A protein surface made of greasy helices, an exposed strand edge and scattered arginines asks for several kinds of chemistry at once. A binder has to cover the hydrophobic side chains, offer backbone hydrogen bonds to the strand and accommodate the positive charge. Here that surface belongs to a type 11 methyltransferase from a Chloroflexota bacterium, and the binder is a 67-residue miniprotein.

Target sequence: MASSDRLSFLLAFLRDRKAVGSITPSSAALSRAMGRRANIRHHANVAELGAGTGPVTRAILDQLPPTGRLWSFEINPDFVTRLRSRFVDPRLTIVPRSAETLADLAREVGIVGFDAVVSAIPFRMLGRDASTRLIGRVSEGMAPGAPFVAVQYSPFYLRPIVQDVFGNWDRSYFLWNIPPATIFRAEKR

Starting binder: MTKLQFLLMRLGAMIASGKASEEEIREQLRKIFAEVVEEDNDPNLVVELQADEDGAPVVLVRPVGSN

Here is the predicted structure of the unmutated complex.
């Protein structure tokens, strides 16, 4: 296939200096891209892992249908407090538990599994074994066909883990960010 | 640190400084895309250039046969 033609297409896309210069790197733009990769507009029961200060939470709520629900996992009590004060949306539940309890939560709320999972957990910092265990536990809480979408800043670290747990993957380089980000996506079989 | 990771970090620094010229940014992007295209030489992978709804460039890499 014509690999040099793809480079030419990238360079032509970037040739419009005005369009490139008008795009300011922001956590909001990356967060919206993550929501789009998770196809949030079409899901009823969404889980967010590692909500932090809420930029991804906001992007998910902006895309979520009016009848949808979002459960945002965050274990840091300071972040939990900030999230609850920042968001007054009846579709949002802040879950102050480890993301490894996702399947338990699905049972508690009476669903077969979550329709989409979006994660900002820094899996590389957890280490390979802990990340594999956590993502495996998360997979147990997901409905068939559900996307797992995760932002990482290491483009290769998560690939083997996602392949092992889900048996499939793709990777998007989101270049206009500080730092540039990688969005991994897999589907629950 | 892989070569691609280094190139990505350098692009981030160039953007953050606000001092990189248009030509320097284009050259850095050429290097990054060339490194991503090495993945495209793997016959089991597909590499696609996209623009997201905000106009930001996105490069998608996926195995052949995945939908």
């Amino acid at each position: 296939m014509a690999s040099s033609d793809r480079l030419s297409f990238l360079l032509a896309f970037l040739r419009d200096r005005k369009a490139v210069g008008s795009i300011t790197p922001s956590s909001a733009a990356l967060s919206r891209a993550m929501g789009r990769r998770a196809n949030i507009r079409h899901h009823a029961n969404v889980a967010e892992l590692g909500a932090g200060t809420g930029p991804v939470t906001r992007a998910i709520l902006d895309q979520l249908p009016p009848t949808g629900r979002l459960w945002s996992f965050e274990i840091n009590p300071d972040f939990v407090t900030r999230l609850r004060s920042r968001f007054v949306d009846p579709r949002l539940t802040i879950v102050p538990r480890s993301a490894e309890t996702l399947a338990d939560l699905a049972r508690e709320v009476g669903i077969v599994g979550f329709d989409a999972v979006v994660s900002a957990i820094p899996f590389r910092m957890l280490g390979r074994d802990a990340s594999t265990r956590l993502i495996g536990r998360v997979s147990e809480g997901m409905a068939p066909g559900a996307p797992f979408v995760a932002v990482q800043y290491s483009p290769f670290y998560l690939r083997p883990i996602v392949q092992d747990v889900f048996g499939n993957w793709d990777r998007s380089y989101f270049l206009w960010n500080i730092p540039p980000a990688t969005i991994f996506r897999a589907e629950k079989r | 640190m892989t070569k691609l990771q280094f190139l990505l970090m350098r692009l981030g620094a160039m953007i953050a400084s606000g001092k990189a010229s248009e030509e320097e940014i284009r050259e850095q992007l050429r290097k990054i895309f060339a490194e991503v295209v090495e993945e495209d030489n793997d016959p089991n992978l597909v590499v696609e250039l996209q623009a997201d709804e905000d106009g930001a460039p996105v490069v998608l890499v996926r195995p052949v046969g995945s939908n």

All structures and binding outcomes here are computed predictions, not laboratory measurements.

The starting binder lays two helices and two strands against the site. In its second strand, Val59 and Val61 pair backbone to backbone with the target's Tyr173 and Arg171. Each candidate makes one replacement in the parent, meaning the best design so far.

Leu45Phe, in the binder's first strand, is expected to help. Both leucine and phenylalanine rest against the target's Trp169, and an aromatic ring may simply cover the flat indole better. Elsewhere, binder Leu11 and Leu29 gain contact with target Leu175, while binder Glu39 loses its salt bridge to Arg171, so the benefit may not be entirely local. This candidate becomes the parent.

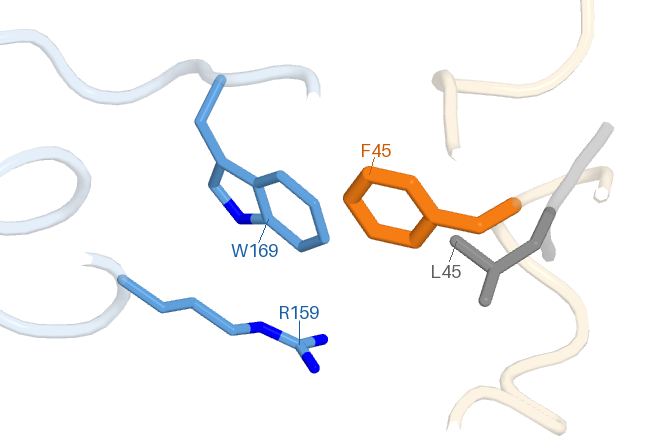
Leu45Phe beside target Arg159 and Trp169, with the old side chain in gray, the new one in orange and target residues in blue. Throughout, dashed lines are the polar contacts of just the one model drawn; a bond that most other predictions lack is treated as absent in the text.

Leu4Val, in the first helix, is expected to hurt. Leucine lies against the target's Phe156 and Tyr173, whereas the shorter valine meets Pro180 in a shifted pose. Farther along the helix, binder Ile15 loses target Pro25 and Ile178, which suggests that the cost in this parent involves the seating of the whole helix. Leu4 stays.

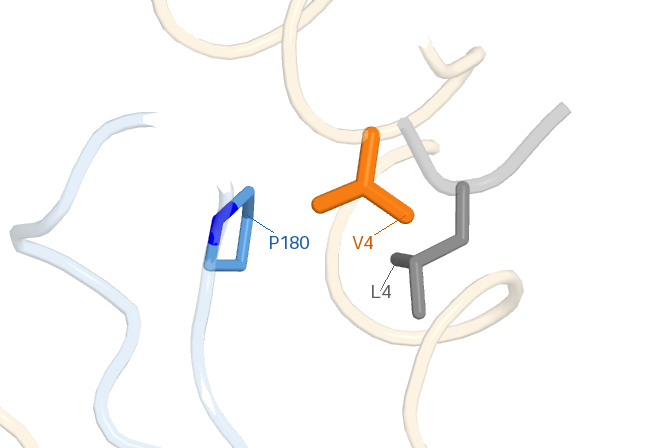
Leu4Val near target Pro180, with the old binder superimposed on the new pose.

In the second helix, Phe33Tyr is predicted to help. The parent's phenylalanine touches target Arg6, and the tyrosine sits against neighboring Leu7 instead. No hydrogen bond to the target appears for the added hydroxyl, and binder Arg26 loses its bond to the backbone of target Leu14, so the contacts offer no clear reason for the gain. Tyr33 is carried forward alongside Phe45.

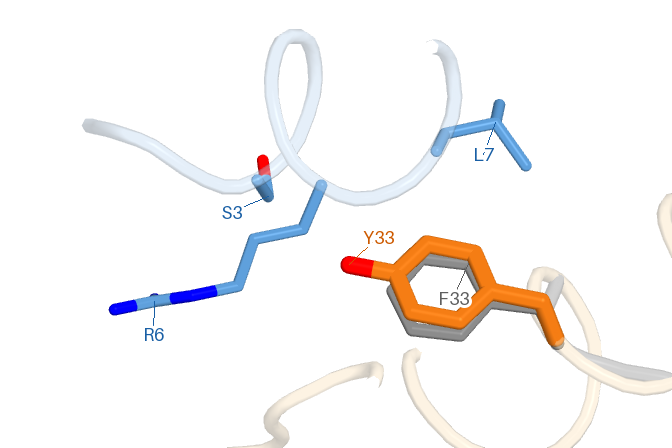
Phe33Tyr with target Ser3, Arg6 and Leu7.

The prediction for Glu48Trp, in the first strand, is that it hurts. Glutamate only grazes the target's Arg6, while tryptophan lies against both Arg6 and Phe9. However, binder Arg62 now comes close to target Arg37, and repulsion between those positive charges may offset the added packing. The parent keeps Glu48.

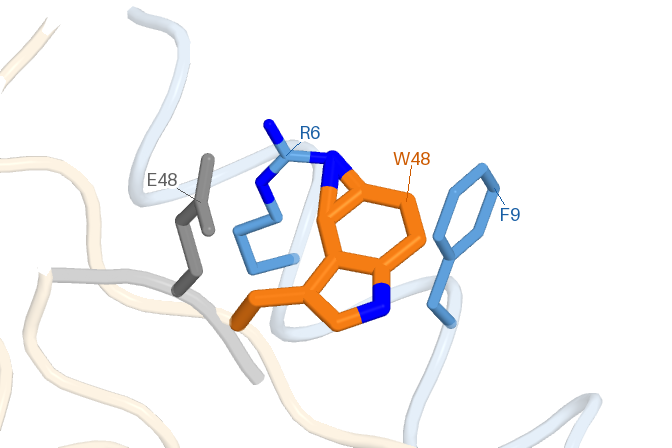
Glu48Trp with target Arg6 and Phe9.

Leu4Val, tried on the parent that now carries Tyr33, is expected to make little difference. This time valine keeps leucine's partners, target Phe156 and Tyr173, so the smaller side chain seems adequate in this setting. With no advantage, it is not adopted.

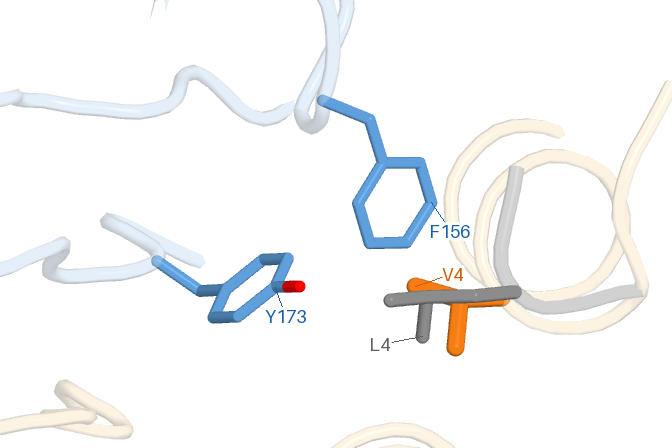
Leu4Val with target Phe156 and Tyr173.

Val59Trp, in the second strand, is expected to hurt badly. Valine sits against the target's Tyr173 while its backbone hydrogen-bonds to the same residue. With tryptophan, the binder cannot be placed reliably, so there are no new contacts to interpret. A plausible reading is that the indole is too bulky to let the two strands pair, and the candidate is dropped.

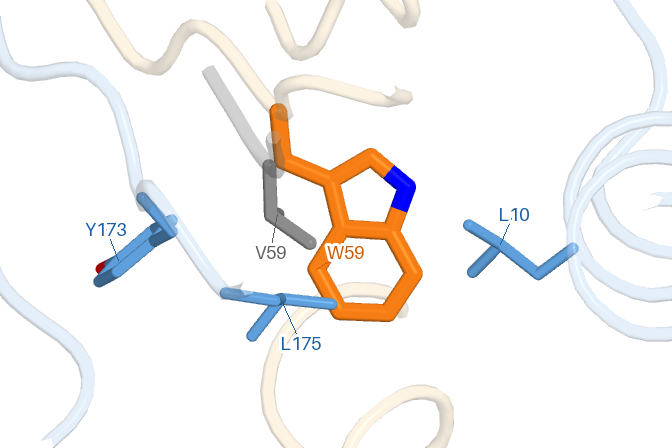
Val59Trp with target Leu10, Tyr173 and Leu175.

Val59Ile, at the same position, is expected to help a great deal. Isoleucine preserves the backbone bond and the packing with target Tyr173, and also reaches Leu175. Like valine it branches at the beta carbon, a shape that suits strands, and its extra carbon probably fills space that valine leaves open. Elsewhere, binder Glu22 now touches target Val20 and hydrogen-bonds to the backbone of Val20 and Gly21, although binder Asp54 gives up a salt bridge to Arg36. Ile59 joins Phe45 and Tyr33 in the parent.

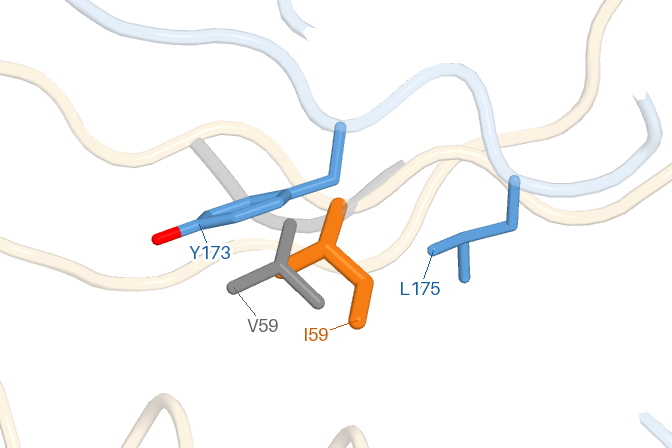
Val59Ile with target Tyr173 and Leu175.

On this new parent, Leu4Val is predicted to hurt. Valine again touches target Phe156 and Tyr173, as leucine does, but binder Glu22 loses its packing against Val20 and its bond to Gly21, and binder Val37 parts from target Arg6. The effect of shortening this side chain apparently depends on how the rest of the binder settles. Leucine is retained.

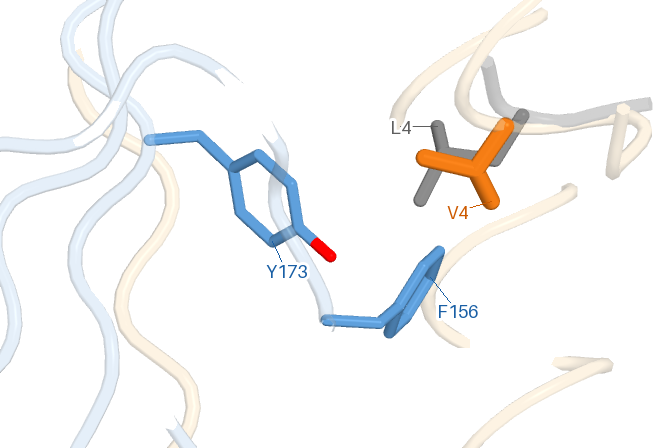
Leu4Val in the Ile59 background, with target Phe156 and Tyr173.

Next door in the first helix, Gln5His is expected to hurt. Glutamine lies along the target's Pro155 and Phe156. Histidine contacts Ser154 and Pro155 and forms a hydrogen bond to the backbone of Tyr153. That bond may not repay the loss of Phe156, especially as binder Glu22 and Ile25 both stop packing against target Val20. The parent is unchanged.

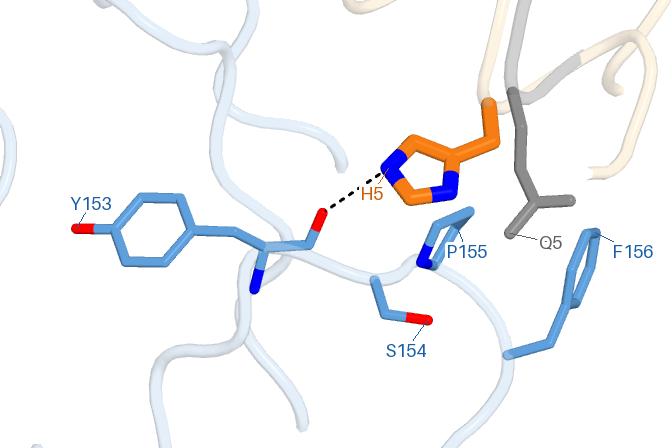
Gln5His with target Tyr153, Ser154, Pro155 and Phe156.

With Leu60His, in the second strand, the expectation is that binding suffers. Leucine rests on target Asp170 and Ser172, whereas histidine hydrogen-bonds to Ser172 and leans against Arg37. Binder Glu22 meanwhile loses its hold on target Val20 and Gly21. Here too, a new polar contact seems to be worth less than what is given up, and Leu60 remains.

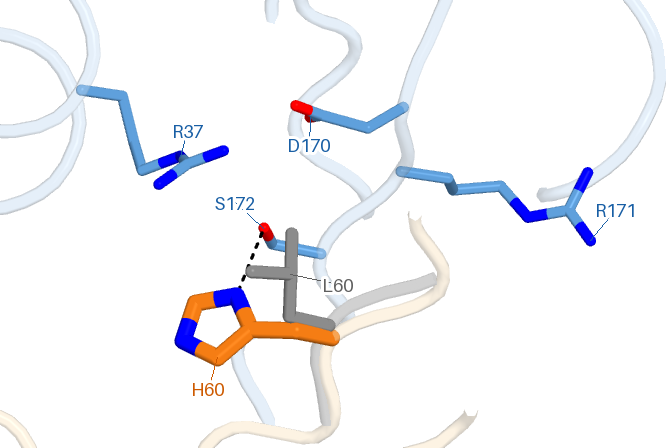
Leu60His with target Arg37, Asp170, Arg171 and Ser172.

Ile59Thr is predicted to hurt severely. Where isoleucine pairs with target Tyr173 and nestles against it and Leu175, the threonine candidate has no trustworthy bound arrangement. Threonine is beta-branched too, and nearly the shape of valine, so branching alone is not enough. Its hydroxyl is probably costly to bury among these hydrophobic neighbors. The replacement is discarded.

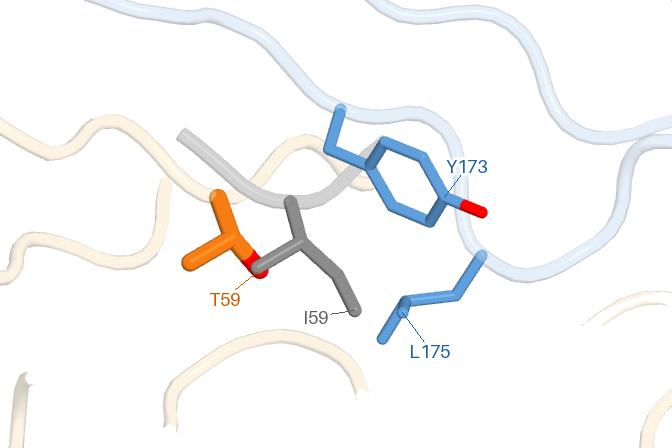
Ile59Thr with target Tyr173 and Leu175.

Ile59Leu, which moves the branch one carbon outward, is expected to hurt greatly. Leucine keeps the backbone bond to target Tyr173 and touches both Tyr173 and Leu175, so its immediate partners do not explain the drop. Its different shape may nudge the rest of the binder, since Glu22 loses its contacts with target Val20 and binder Arg30 moves from target Leu10 to Leu11. Isoleucine stays.

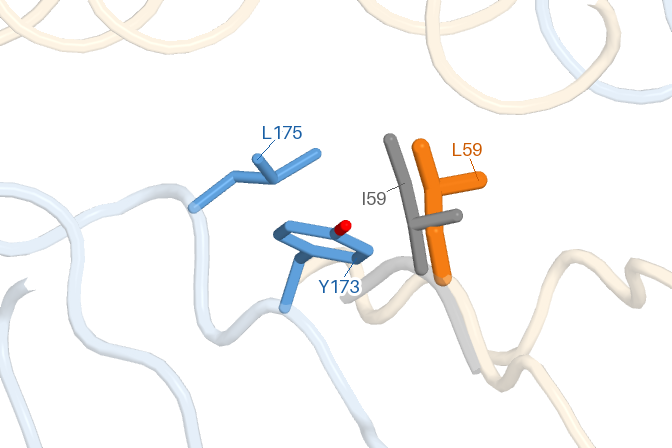
Ile59Leu with target Tyr173 and Leu175.

Ile59Phe is expected to hurt, though less than leucine does. The backbone bond to target Tyr173 survives, as does packing with Tyr173 and Leu175. Binder Asp40 gains a salt bridge to target Arg159, while binder Arg30 loses Leu10. A flat ring may fit less snugly than isoleucine, but the contacts do not say why it fares better than leucine. The parent stands.

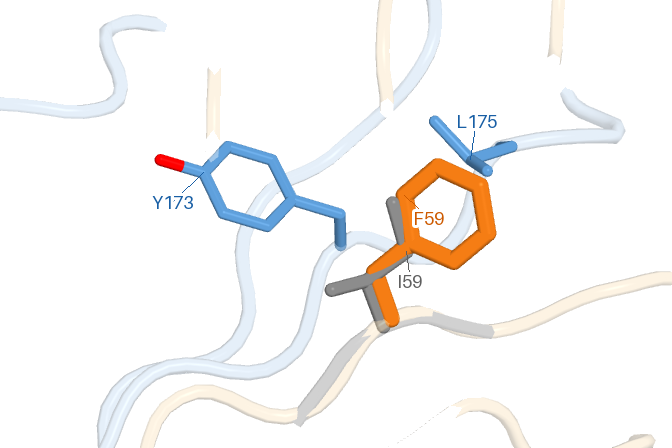
Ile59Phe with target Tyr173 and Leu175.

Back in the first helix, the prediction for Ala16Tyr is that it hurts. Alanine already touches the target's Ile178, and the much larger tyrosine finds no further partner. The only other change is a new contact between binder Glu39 and target Phe156, which leaves the penalty unexplained. Ala16 is kept.

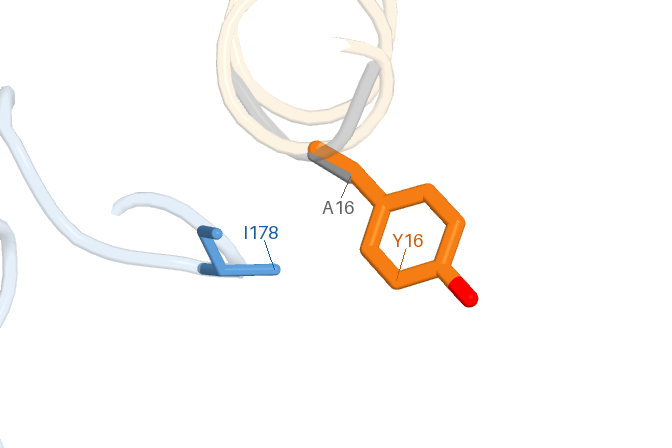
Ala16Tyr with target Ile178.

Tyr33Trp, in the second helix, is expected to hurt. In the current parent, tyrosine lies against target Arg6 and Leu10, and tryptophan does the same. At the other end of that helix, however, Glu22 loses its packing and hydrogen bonds at the target's Val20 and Gly21 loop. The larger ring may alter how the helix sits, and it is not carried forward.

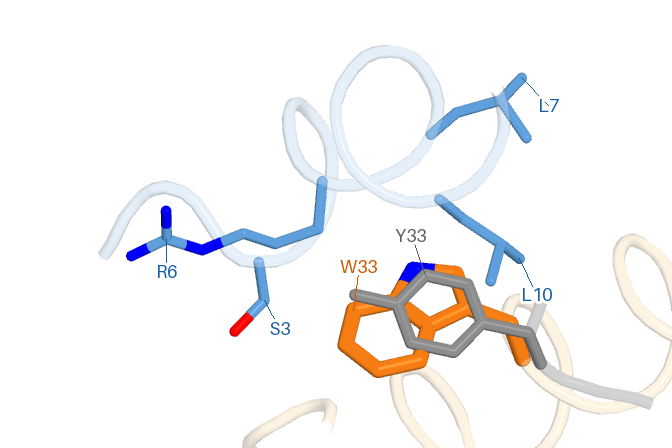
Tyr33Trp with target Ser3, Arg6, Leu7 and Leu10.

The best design combines Leu45Phe, Phe33Tyr and Val59Ile. Its interface is modelled with confidence, and it is predicted to bind far better than the starting binder.

Final binder: MTKLQFLLMRLGAMIASGKASEEEIREQLRKIYAEVVEEDNDPNFVVELQADEDGAPVILVRPVGSN

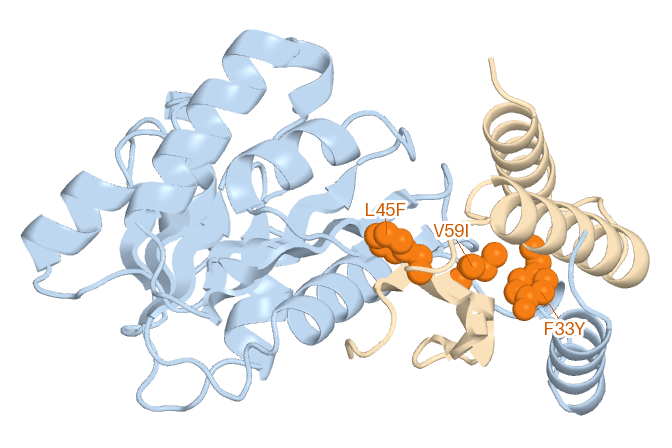
The whole final complex, with the target in pale blue, the binder in pale orange and the side chains that differ from the start as orange spheres.

Against this target, the predictions favor a binder strand that pairs with the backbone of Arg171 and Tyr173 through binder positions 61 and 59. Position 59 is the most sensitive of those tried. It does best with isoleucine, which is nonpolar, beta-branched and long enough to reach target Leu175. Valine is workable but much poorer, phenylalanine falls short, and leucine, threonine and tryptophan carry large predicted penalties.

Around that strand, the favored binder has phenylalanine at 45 against target Trp169, and tyrosine at 33, in preference to phenylalanine or tryptophan, against the helix bearing target Arg6 and Leu10. It keeps Leu4 and Gln5 on target Phe156, a small Ala16 by Ile178, and Leu60 over Asp170 and Ser172. Hydrogen bonds from binder Glu22 to the backbone of target Val20 and Gly21 also look worth preserving: they arrive with the largest gain and fade in several poorer candidates, although no replacement tests them directly.

The predictions discourage large aromatics at binder positions 16 and 48, and histidine at 5 or 60, even where these add packing or a hydrogen bond. They favor modest changes in shape that improve the local fit while leaving the strand paired and the helices seated.